Substitutions in a minibinder against a bacterial CoA transferase

The target is a bacterial CoA transferase with this sequence: MLPLSGVTVVALEQAVAAPFATRQLADLGARVIKVERPGAGDFARDYDRTVHGESSYFVWLNRGKESIELDIKSAADRAVLDAIIDRVDVLVQNLTPGAVERLGLDAVTLRERRPVPPASIAGQEAPMGAVPRLGEHNDLLRAEFLAPRDVVGR

The starting minibinder has this sequence: MRKRKLSERFLLILEEALEMMMKNQEPFKKQIKRFDEDDDDFGFDPGRVDISVLPDDRSDEVDEIIDEAYEMGVIIGKIFKEIMEERR

Co-folded model of the target and the binder:
Amino acid sequence: MLPLSGVTVVALEQAVAAPFATRQLADLGARVIKVERPGAGDFARDYDRTVHGESSYFVWLNRGKESIELDIKSAADRAVLDAIIDRVDVLVQNLTPGAVERLGLDAVTLRERRPVPPASIAGQEAPMGAVPRLGEHNDLLRAEFLAPRDVVGR
Amino acid sequence: MRKRKLSERFLLILEEALEMMMKNQEPFKKQIKRFDEDDDDFGFDPGRVDISVLPDDRSDEVDEIIDEAYEMGVIIGKIFKEIMEERR
């Protein structure tokens, strides 16, 4: 069993530093859900085309992750993001300074919103070492996180 | 007392990361180009990483591993920004 088995991470991440950190978490067994811009995705997807038409940086940084396209400026997509955030263990982000607070996603705000640990998330394992296509997990993640929670007593 | 000792495993991973960044310079050109496309409210900083652990009930050992991954991201982000600034 890997050290981070059972840990779930949502990552509002682009480019290099944050994806590098979350890649290390994924390698140690964490489930990493990468949130990407709709259509364009992570900037890193466009850095080069040296790995069979894909960016060598993206391939290197993003093995073992799930990918969902969410526009965090959209109210509808923000509701999906909030459903994910309410059920994960870790939020990673590399937004510009001040942005996470303006979005209401800073640690103080999230801890006030989530006073108890979430129920365990059953079932989905990202394939080890697989590089996700942009939005590969859109439908699966929406189905998983928008479904009613399985909580005792309703 | 604060200790920033990376495991031997992580030092090897860091060496690989440095080799990747020195080998492929195209991202530094692309990041300079994208610098002025950022939305002030929702832009991204390629050299930054921030981690919020929620909820606060994991074992100290799991939290130490997460913190080590964070520190590796910080190191890589600084190196990436330094190379980007050299290529400006």
């Amino acid at each position: 069993m890997l050290p981070l088995s059972g840990v779930t991470v949502v990552a509002l991440e682009q480019a290099v530093a944050a994806p590098f950190a979350t890649r290390q978490l994924a390698d140690l067994g964490a489930r990493v859900i990468k949130v990407e811009r709709p259509g364009a995705g992570d900037f890193a997807r466009d850095y080069d085309r040296t790995v069979h038409g894909e960016s060598s940086y993206f391939v290197w940084l993003n093995r073992g992750k799930e990918s969902i396209e969410l526009d965090i400026k959209s109210a509808a997509d923000r509701a999906v993001l909030d459903a994910i955030i309410d059920r994960v263990d870790v939020l990673v982000q590399n937004l510009t300074p001040g942005a996470v607070e303006r979005l209401g996603l800073d640690a103080v705000t999230l801890r006030e919103r989530r006073p108890v640990p979430p129920a365990s998330i059953a079932g989905q394992e990202a394939p080890m070492g697989a590089v996700p296509r942009l939005g590969e997990h859109n439908d699966l993640l929406r189905a998983e996180f928008l479904a009613p929670r399985d909580v005792v007593g309703r | 007392m604060r200790k920033r000792k990376l495991s031997e495993r992580f030092l090897l991973i860091l060496e690989e990361a440095l080799e990747m960044m020195m080998k492929n310079q195209e991202p530094f050109k692309k990041q300079i180009k994208r610098f002025d496309e950022d939305d002030d409210d929702f832009g991204f900083d390629p050299g930054r990483v921030d981690i919020s652990v929620l909820p606060d009930d994991r074992s100290d050992e799991v939290d130490e591993i997460i913190d080590e991954a964070y520190e590796m991201g910080v190191i890589i982000g600084k190196i990436f920004k330094e190379i980007m600034e050299e290529r400006r």

All structures and binding effects described here are computed estimates that only experiments could confirm.

The first mutant puts glutamate in place of Gly43 in the starting binder, which serves as the initial reference, and is predicted to be neutral. This loop position keeps its backbone hydrogen bond to target Thr96, and the new side chain rests against target Ala99. There seems to be room for more than glycine, but filling it brings no clear benefit.

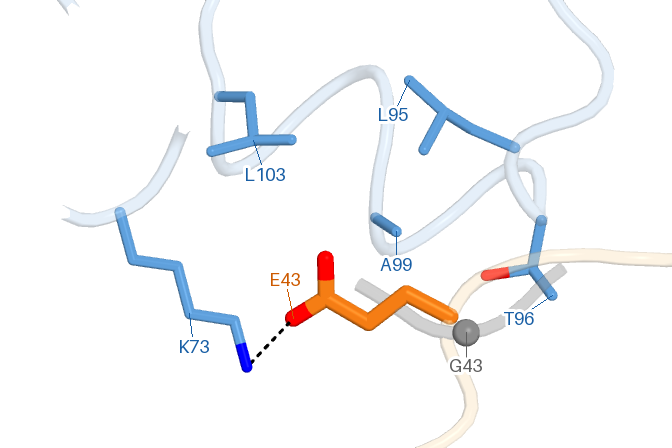
Glutamate in place of binder Gly43 near target Lys73, Thr96 and Ala99, with the old side chain gray, the new one orange and target residues blue. Each close-up shows one of several predicted models, with close polar atoms joined by dashes; the description keeps to bonds found in a majority of the models.

The next mutant has alanine in place of Pro46, serine in place of Arg48 and isoleucine in place of Phe80. It matches the reference in silico and is set aside. In the binder's loop, Ala46 preserves the backbone bond to target Ala17, while Ser48 gives up arginine's hydrogen bond to the backbone of target Leu95. In the third helix, Ile80 remains a nonpolar partner for target Val16.

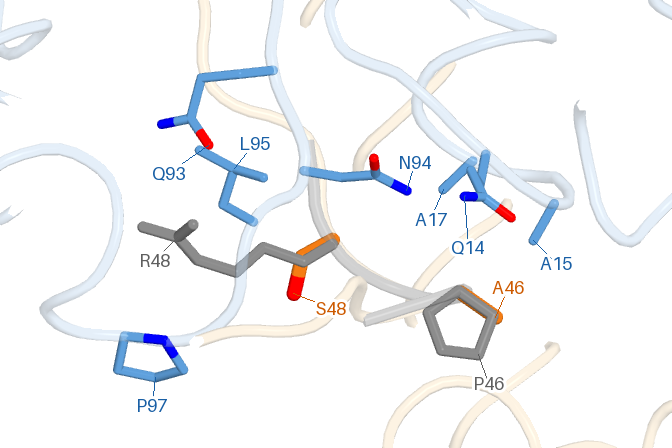
Serine in place of binder Arg48 and alanine in place of Pro46, with target Ala17, Asn94 and Leu95.

With tyrosine in place of Phe28, the modelled interface holds steady, so the reference stays. Phenylalanine, in the binder's second helix, only grazes target Tyr57, whereas tyrosine hydrogen-bonds to it. A new hydrogen bond often replaces one with water, which may explain the lack of gain.

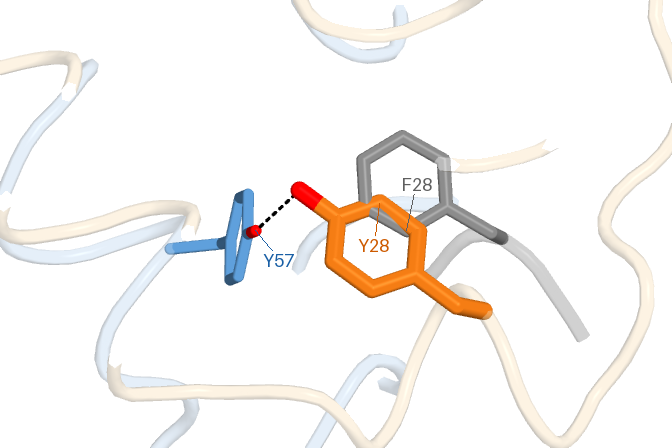
Tyrosine in place of binder Phe28, beside target Tyr57.

Alanine in place of Met21 is expected to hurt and is not kept. Methionine reaches from the binder's first helix to lie against target Tyr57, which alanine can scarcely reach. Lost nonpolar contact is a plausible cause, although binder Asn24 also loses its hydrogen bond to target Asp48.

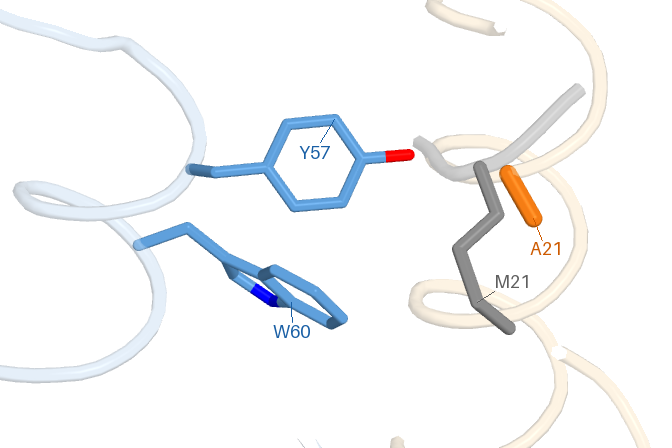
Alanine in place of binder Met21, with target Tyr57 and Trp60.

Glutamine in place of Glu26 makes no appreciable predicted difference, and the reference stands. The glutamate, in the second helix, only brushes target Tyr47, and glutamine has no lasting partner on the target. The charge at this peripheral position seems to matter little.

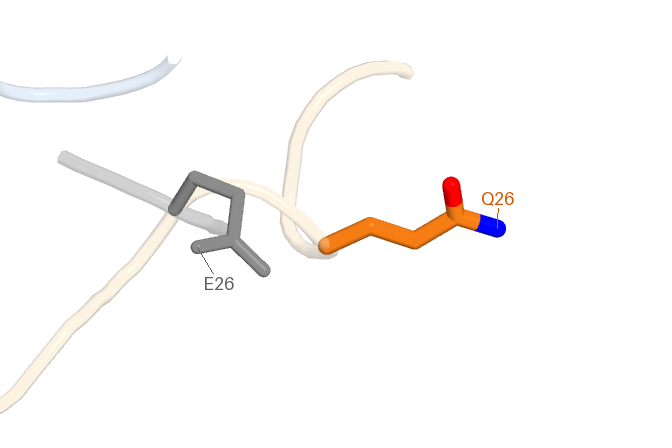
Glutamine in place of binder Glu26, with the old binder laid onto the new pose.

A mutant with leucine in place of Ile13, proline in place of Asp39 and glutamate in place of Asp50 is predicted to be neutral and is not adopted. In the binder's first helix, Leu13 loosens the contact with target Phe20, while loop position 39 stays uninvolved. On the binder's strand, Glu50 trades a side-chain hydrogen bond to target Gln93 for simple packing but keeps the backbone pairing, which may be the more important link.

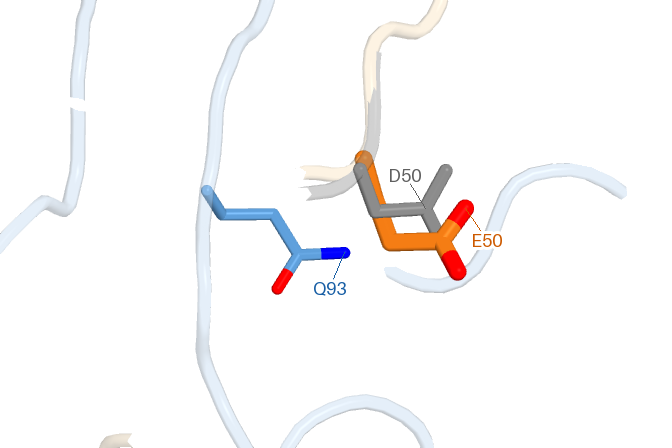
Glutamate in place of binder Asp50, beside target Gln93.

Next come asparagine in place of Asp38, glutamate in place of Gly43 and asparagine in place of Pro55. This mutant outperforms the reference in silico and replaces it. All three positions lie in binder loops. Asn38 drops a faint contact with target Phe43. Glu43 keeps the backbone bond to target Thr96 and now forms salt bridges with the positively charged target residues Lys73 and Arg102. Asn55 hydrogen-bonds to target Asp89 through both backbone and side chain, whereas proline, which has no hydrogen to donate, only skimmed the target.

Either set of new polar contacts could contribute, even though binder Arg58 loses its salt bridge to target Asp89. No single substitution can take the credit, particularly as Glu43 alone was neutral and formed no such bridges.

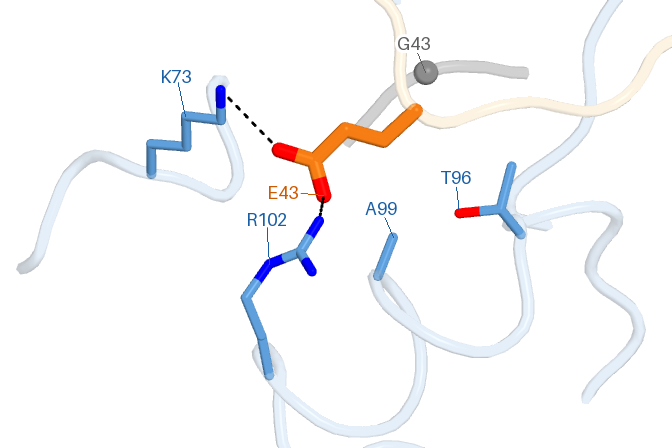
Glutamate in place of binder Gly43, with target Lys73, Thr96, Ala99 and Arg102.

Glycine in place of Asn24, aspartate in place of Glu43 and asparagine in place of Arg88 together bring a predicted loss, and none is retained. Binder Gly24, in the loop after the first helix, loses the packing and backbone hydrogen bond with target Tyr57. The shorter Asp43 still pairs with target Arg102 but no longer with Lys73. Binder position 88 has no stable contact either way, so the other substitutions are the likelier causes.

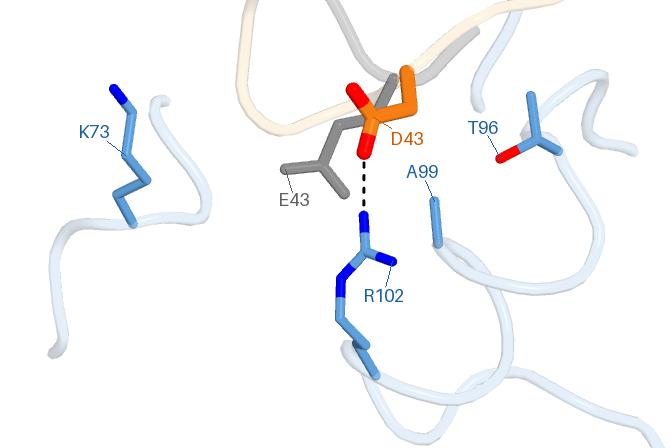
Aspartate in place of binder Glu43, with target Lys73, Thr96, Ala99 and Arg102.

With lysine in place of Arg2, valine in place of Phe44 and alanine in place of Val49, the modelled interface deteriorates sharply, and the mutant is discarded. The ring of binder Phe44 extends from its loop to nestle among target Leu12, Glu13, Gln14, Asn94 and Leu95, of which valine reaches only Gln14 and Asn94. Binder Ala49 still meets target Ala18, and position 2 stays off the interface. An underfilled pocket around position 44 is the most plausible explanation, though valine is not tested alone.

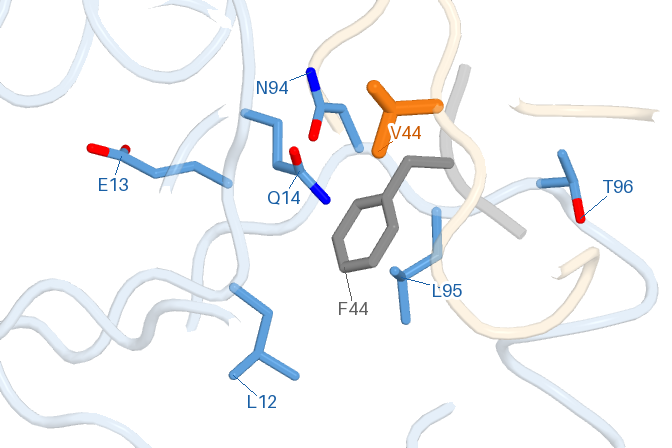
Valine in place of binder Phe44, with target Leu12, Glu13, Gln14, Asn94 and Leu95.

Glutamine in place of Arg2 is expected neither to help nor to hurt, and the reference is unchanged. Neither side chain engages the target from this spot near the binder's amino terminus, which fits the result.

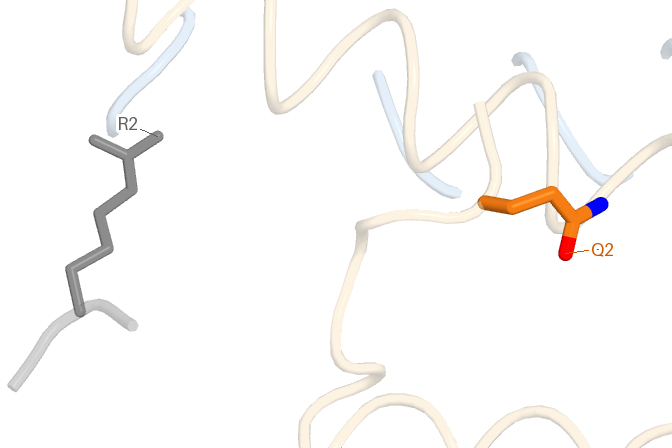
Glutamine in place of binder Arg2, with the old binder superimposed on the new pose.

Alanine in place of Gly73 is predicted to be beneficial, and this mutant becomes the reference. Glycine, in the binder's third helix, sits loosely opposite target Ala17, Phe20 and Ala21, and the added methyl group settles against Ala21. It probably fills a small nonpolar gap, and alanine's greater preference for helices may also contribute. Because the substitution comes alone, the predicted gain belongs to it.

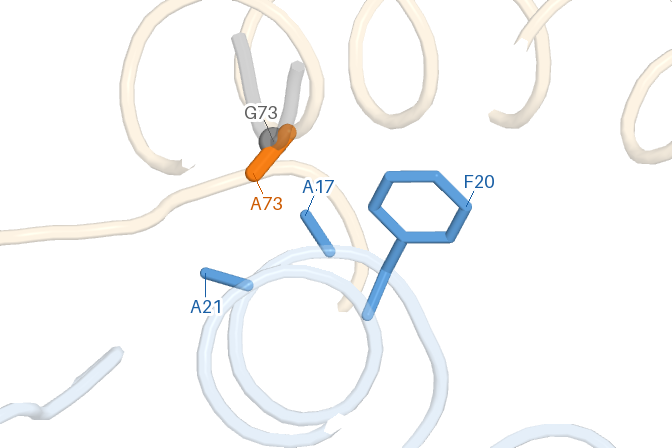
Alanine in place of binder Gly73, with target Ala17, Phe20 and Ala21.

Tyrosine in place of Phe44 performs on a par with the reference in silico and is not carried forward. Both rings lie against target Glu13, Gln14, Asn94 and Leu95. Taken with the valine mutant, this suggests that the site favors aromatic bulk and tolerates a hydroxyl group without rewarding it.

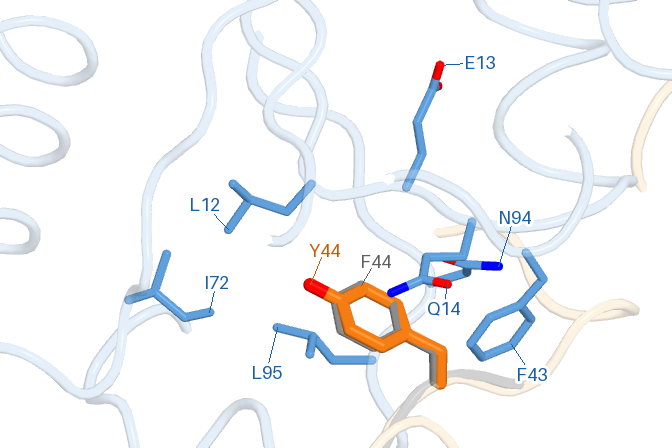
Tyrosine in place of binder Phe44, with target Glu13, Gln14, Asn94 and Leu95.

Leucine in place of Phe10 gives a predicted loss, so phenylalanine stays. In the current reference this first-helix residue has no persistent target contact, while leucine gains one with target Gln24. The local contacts do not explain the result. The ring may support the binder's own fold, but that is conjecture.

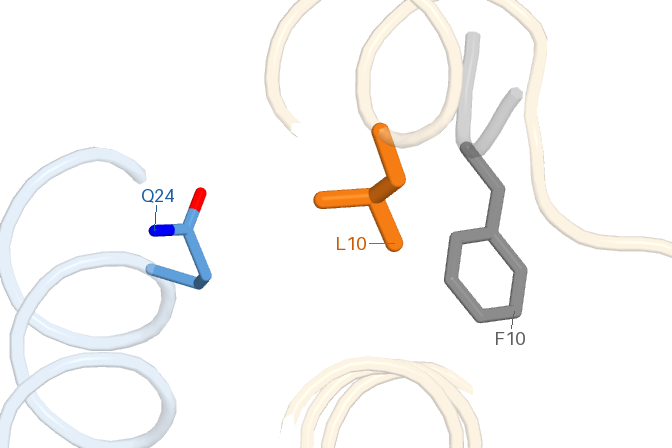
Leucine in place of binder Phe10, beside target Gln24.

The mutant with leucine in place of Ala17, phenylalanine in place of Gln31 and tyrosine in place of Phe44 underperforms in silico and is dropped. Binder Leu17, in the first helix, keeps contact with target Trp60 and adds Tyr57. Binder Phe31, in the second, spreads over target Ala15, Phe43, Ala44 and Tyr47 but cannot make glutamine's hydrogen bond to Tyr47. Binder Tyr44 keeps its pocket and was neutral alone, so suspicion falls on the lost bond or on crowding by the other, enlarged side chains. More contact need not mean a better fit.

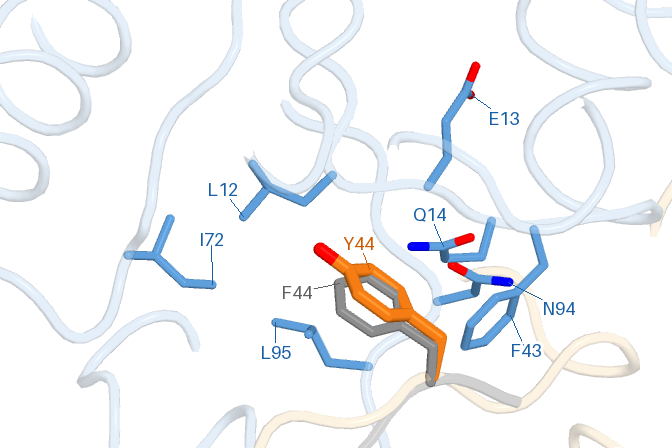
Tyrosine in place of binder Phe44, with target Leu12, Glu13, Gln14, Asn94 and Leu95.

Phenylalanine in place of Arg9, alanine in place of Pro46 and glutamate in place of Asp57 are together expected to hurt, and the reference holds. In the binder's first helix, Phe9 lies against target Asp27 and Leu28, where arginine made only glancing contact. In its loops, Ala46 retains the backbone bond to target Ala17, and position 57 remains unengaged. These contacts offer no clear cause, and Ala46 appeared earlier in a neutral mutant.

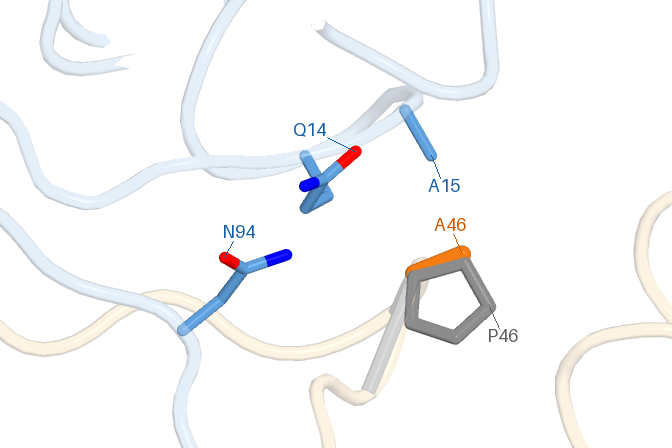
Alanine in place of binder Pro46, with target Gln14, Ala15 and Asn94.

A mutant with aspartate in place of Pro27, glutamate in place of Phe42 and alanine in place of Arg48 is predicted to be deleterious and is not kept. Binder Pro27, in the second helix, rests on target Tyr47 and Tyr57. Aspartate gives up that packing and brings a negative charge near target Asp48. Binder position 42 only skims target Thr96 either way, while Ala48 loses arginine's contacts with target Leu95 and Pro97. Since an earlier mutant tolerated serine at 48, position 27 is the stronger suspect, though it is not isolated.

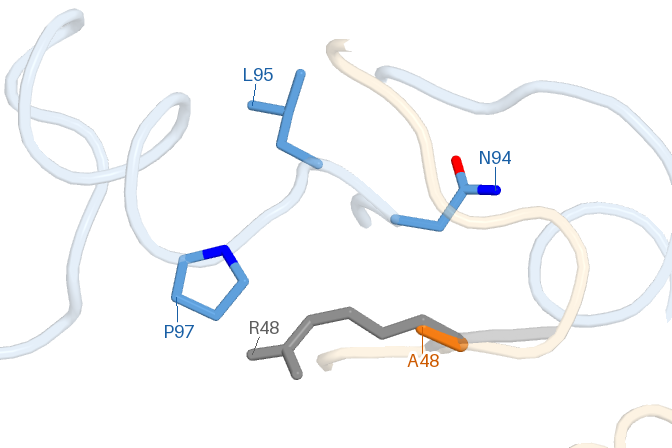
Alanine in place of binder Arg48, with target Asn94, Leu95 and Pro97.

The best design overall has asparagine in place of Asp38, glutamate in place of Gly43, asparagine in place of Pro55 and alanine in place of Gly73. It outperforms the starting binder in silico, and its interface is modelled with confidence. Its sequence is: MRKRKLSERFLLILEEALEMMMKNQEPFKKQIKRFDENDDDFEFDPGRVDISVLNDDRSDEVDEIIDEAYEMAVIIGKIFKEIMEERR

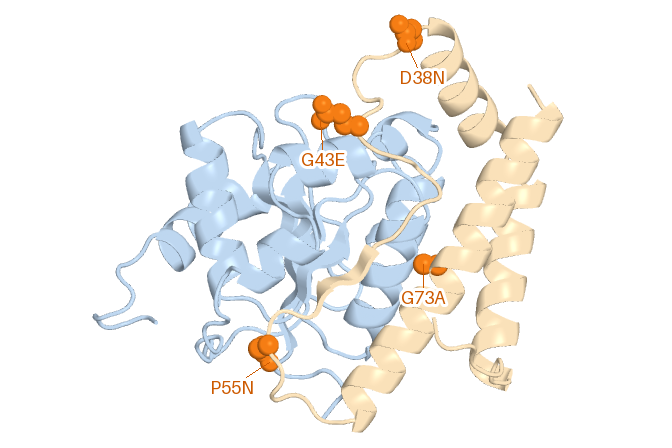
The final complex, with the target pale blue, the binder pale orange and side chains that differ from the start shown as orange spheres.

Against this target, the predictions favor a binder whose central loop and strand form backbone hydrogen bonds with target Asp89, Leu91, Gln93, Asn94 and Thr96. Along that stretch of the binder, they favor an aromatic ring at 44. They also favor glutamate at 43, long enough to reach both target Lys73 and Arg102, and asparagine at 55 facing target Asp89, although these show a predicted gain only as a set with binder Asn38.

The binder's helices supply much of the nonpolar surface. Alanine is preferred to glycine at 73, opposite target Ala21, while binder Ile13, Met72 and Ile76 cover target Phe20. Around target Tyr47, Tyr57 and Trp60, the models support keeping binder Met20 and Pro27 for packing, Gln31 and the nearby Asn24 for hydrogen bonds, and a small residue at 17, though none of these is tested alone. Binder Phe10 and Met21 are also worth keeping: neither holds a steady target contact in the final model, yet the single replacement tried at each is expected to hurt.

The predictions argue most strongly against shrinking the ring at binder position 44, and more tentatively against shortening Glu43, placing an acid at 27 or enlarging 17 and 31 together. Each of these warnings is inferred from a mutant with several substitutions.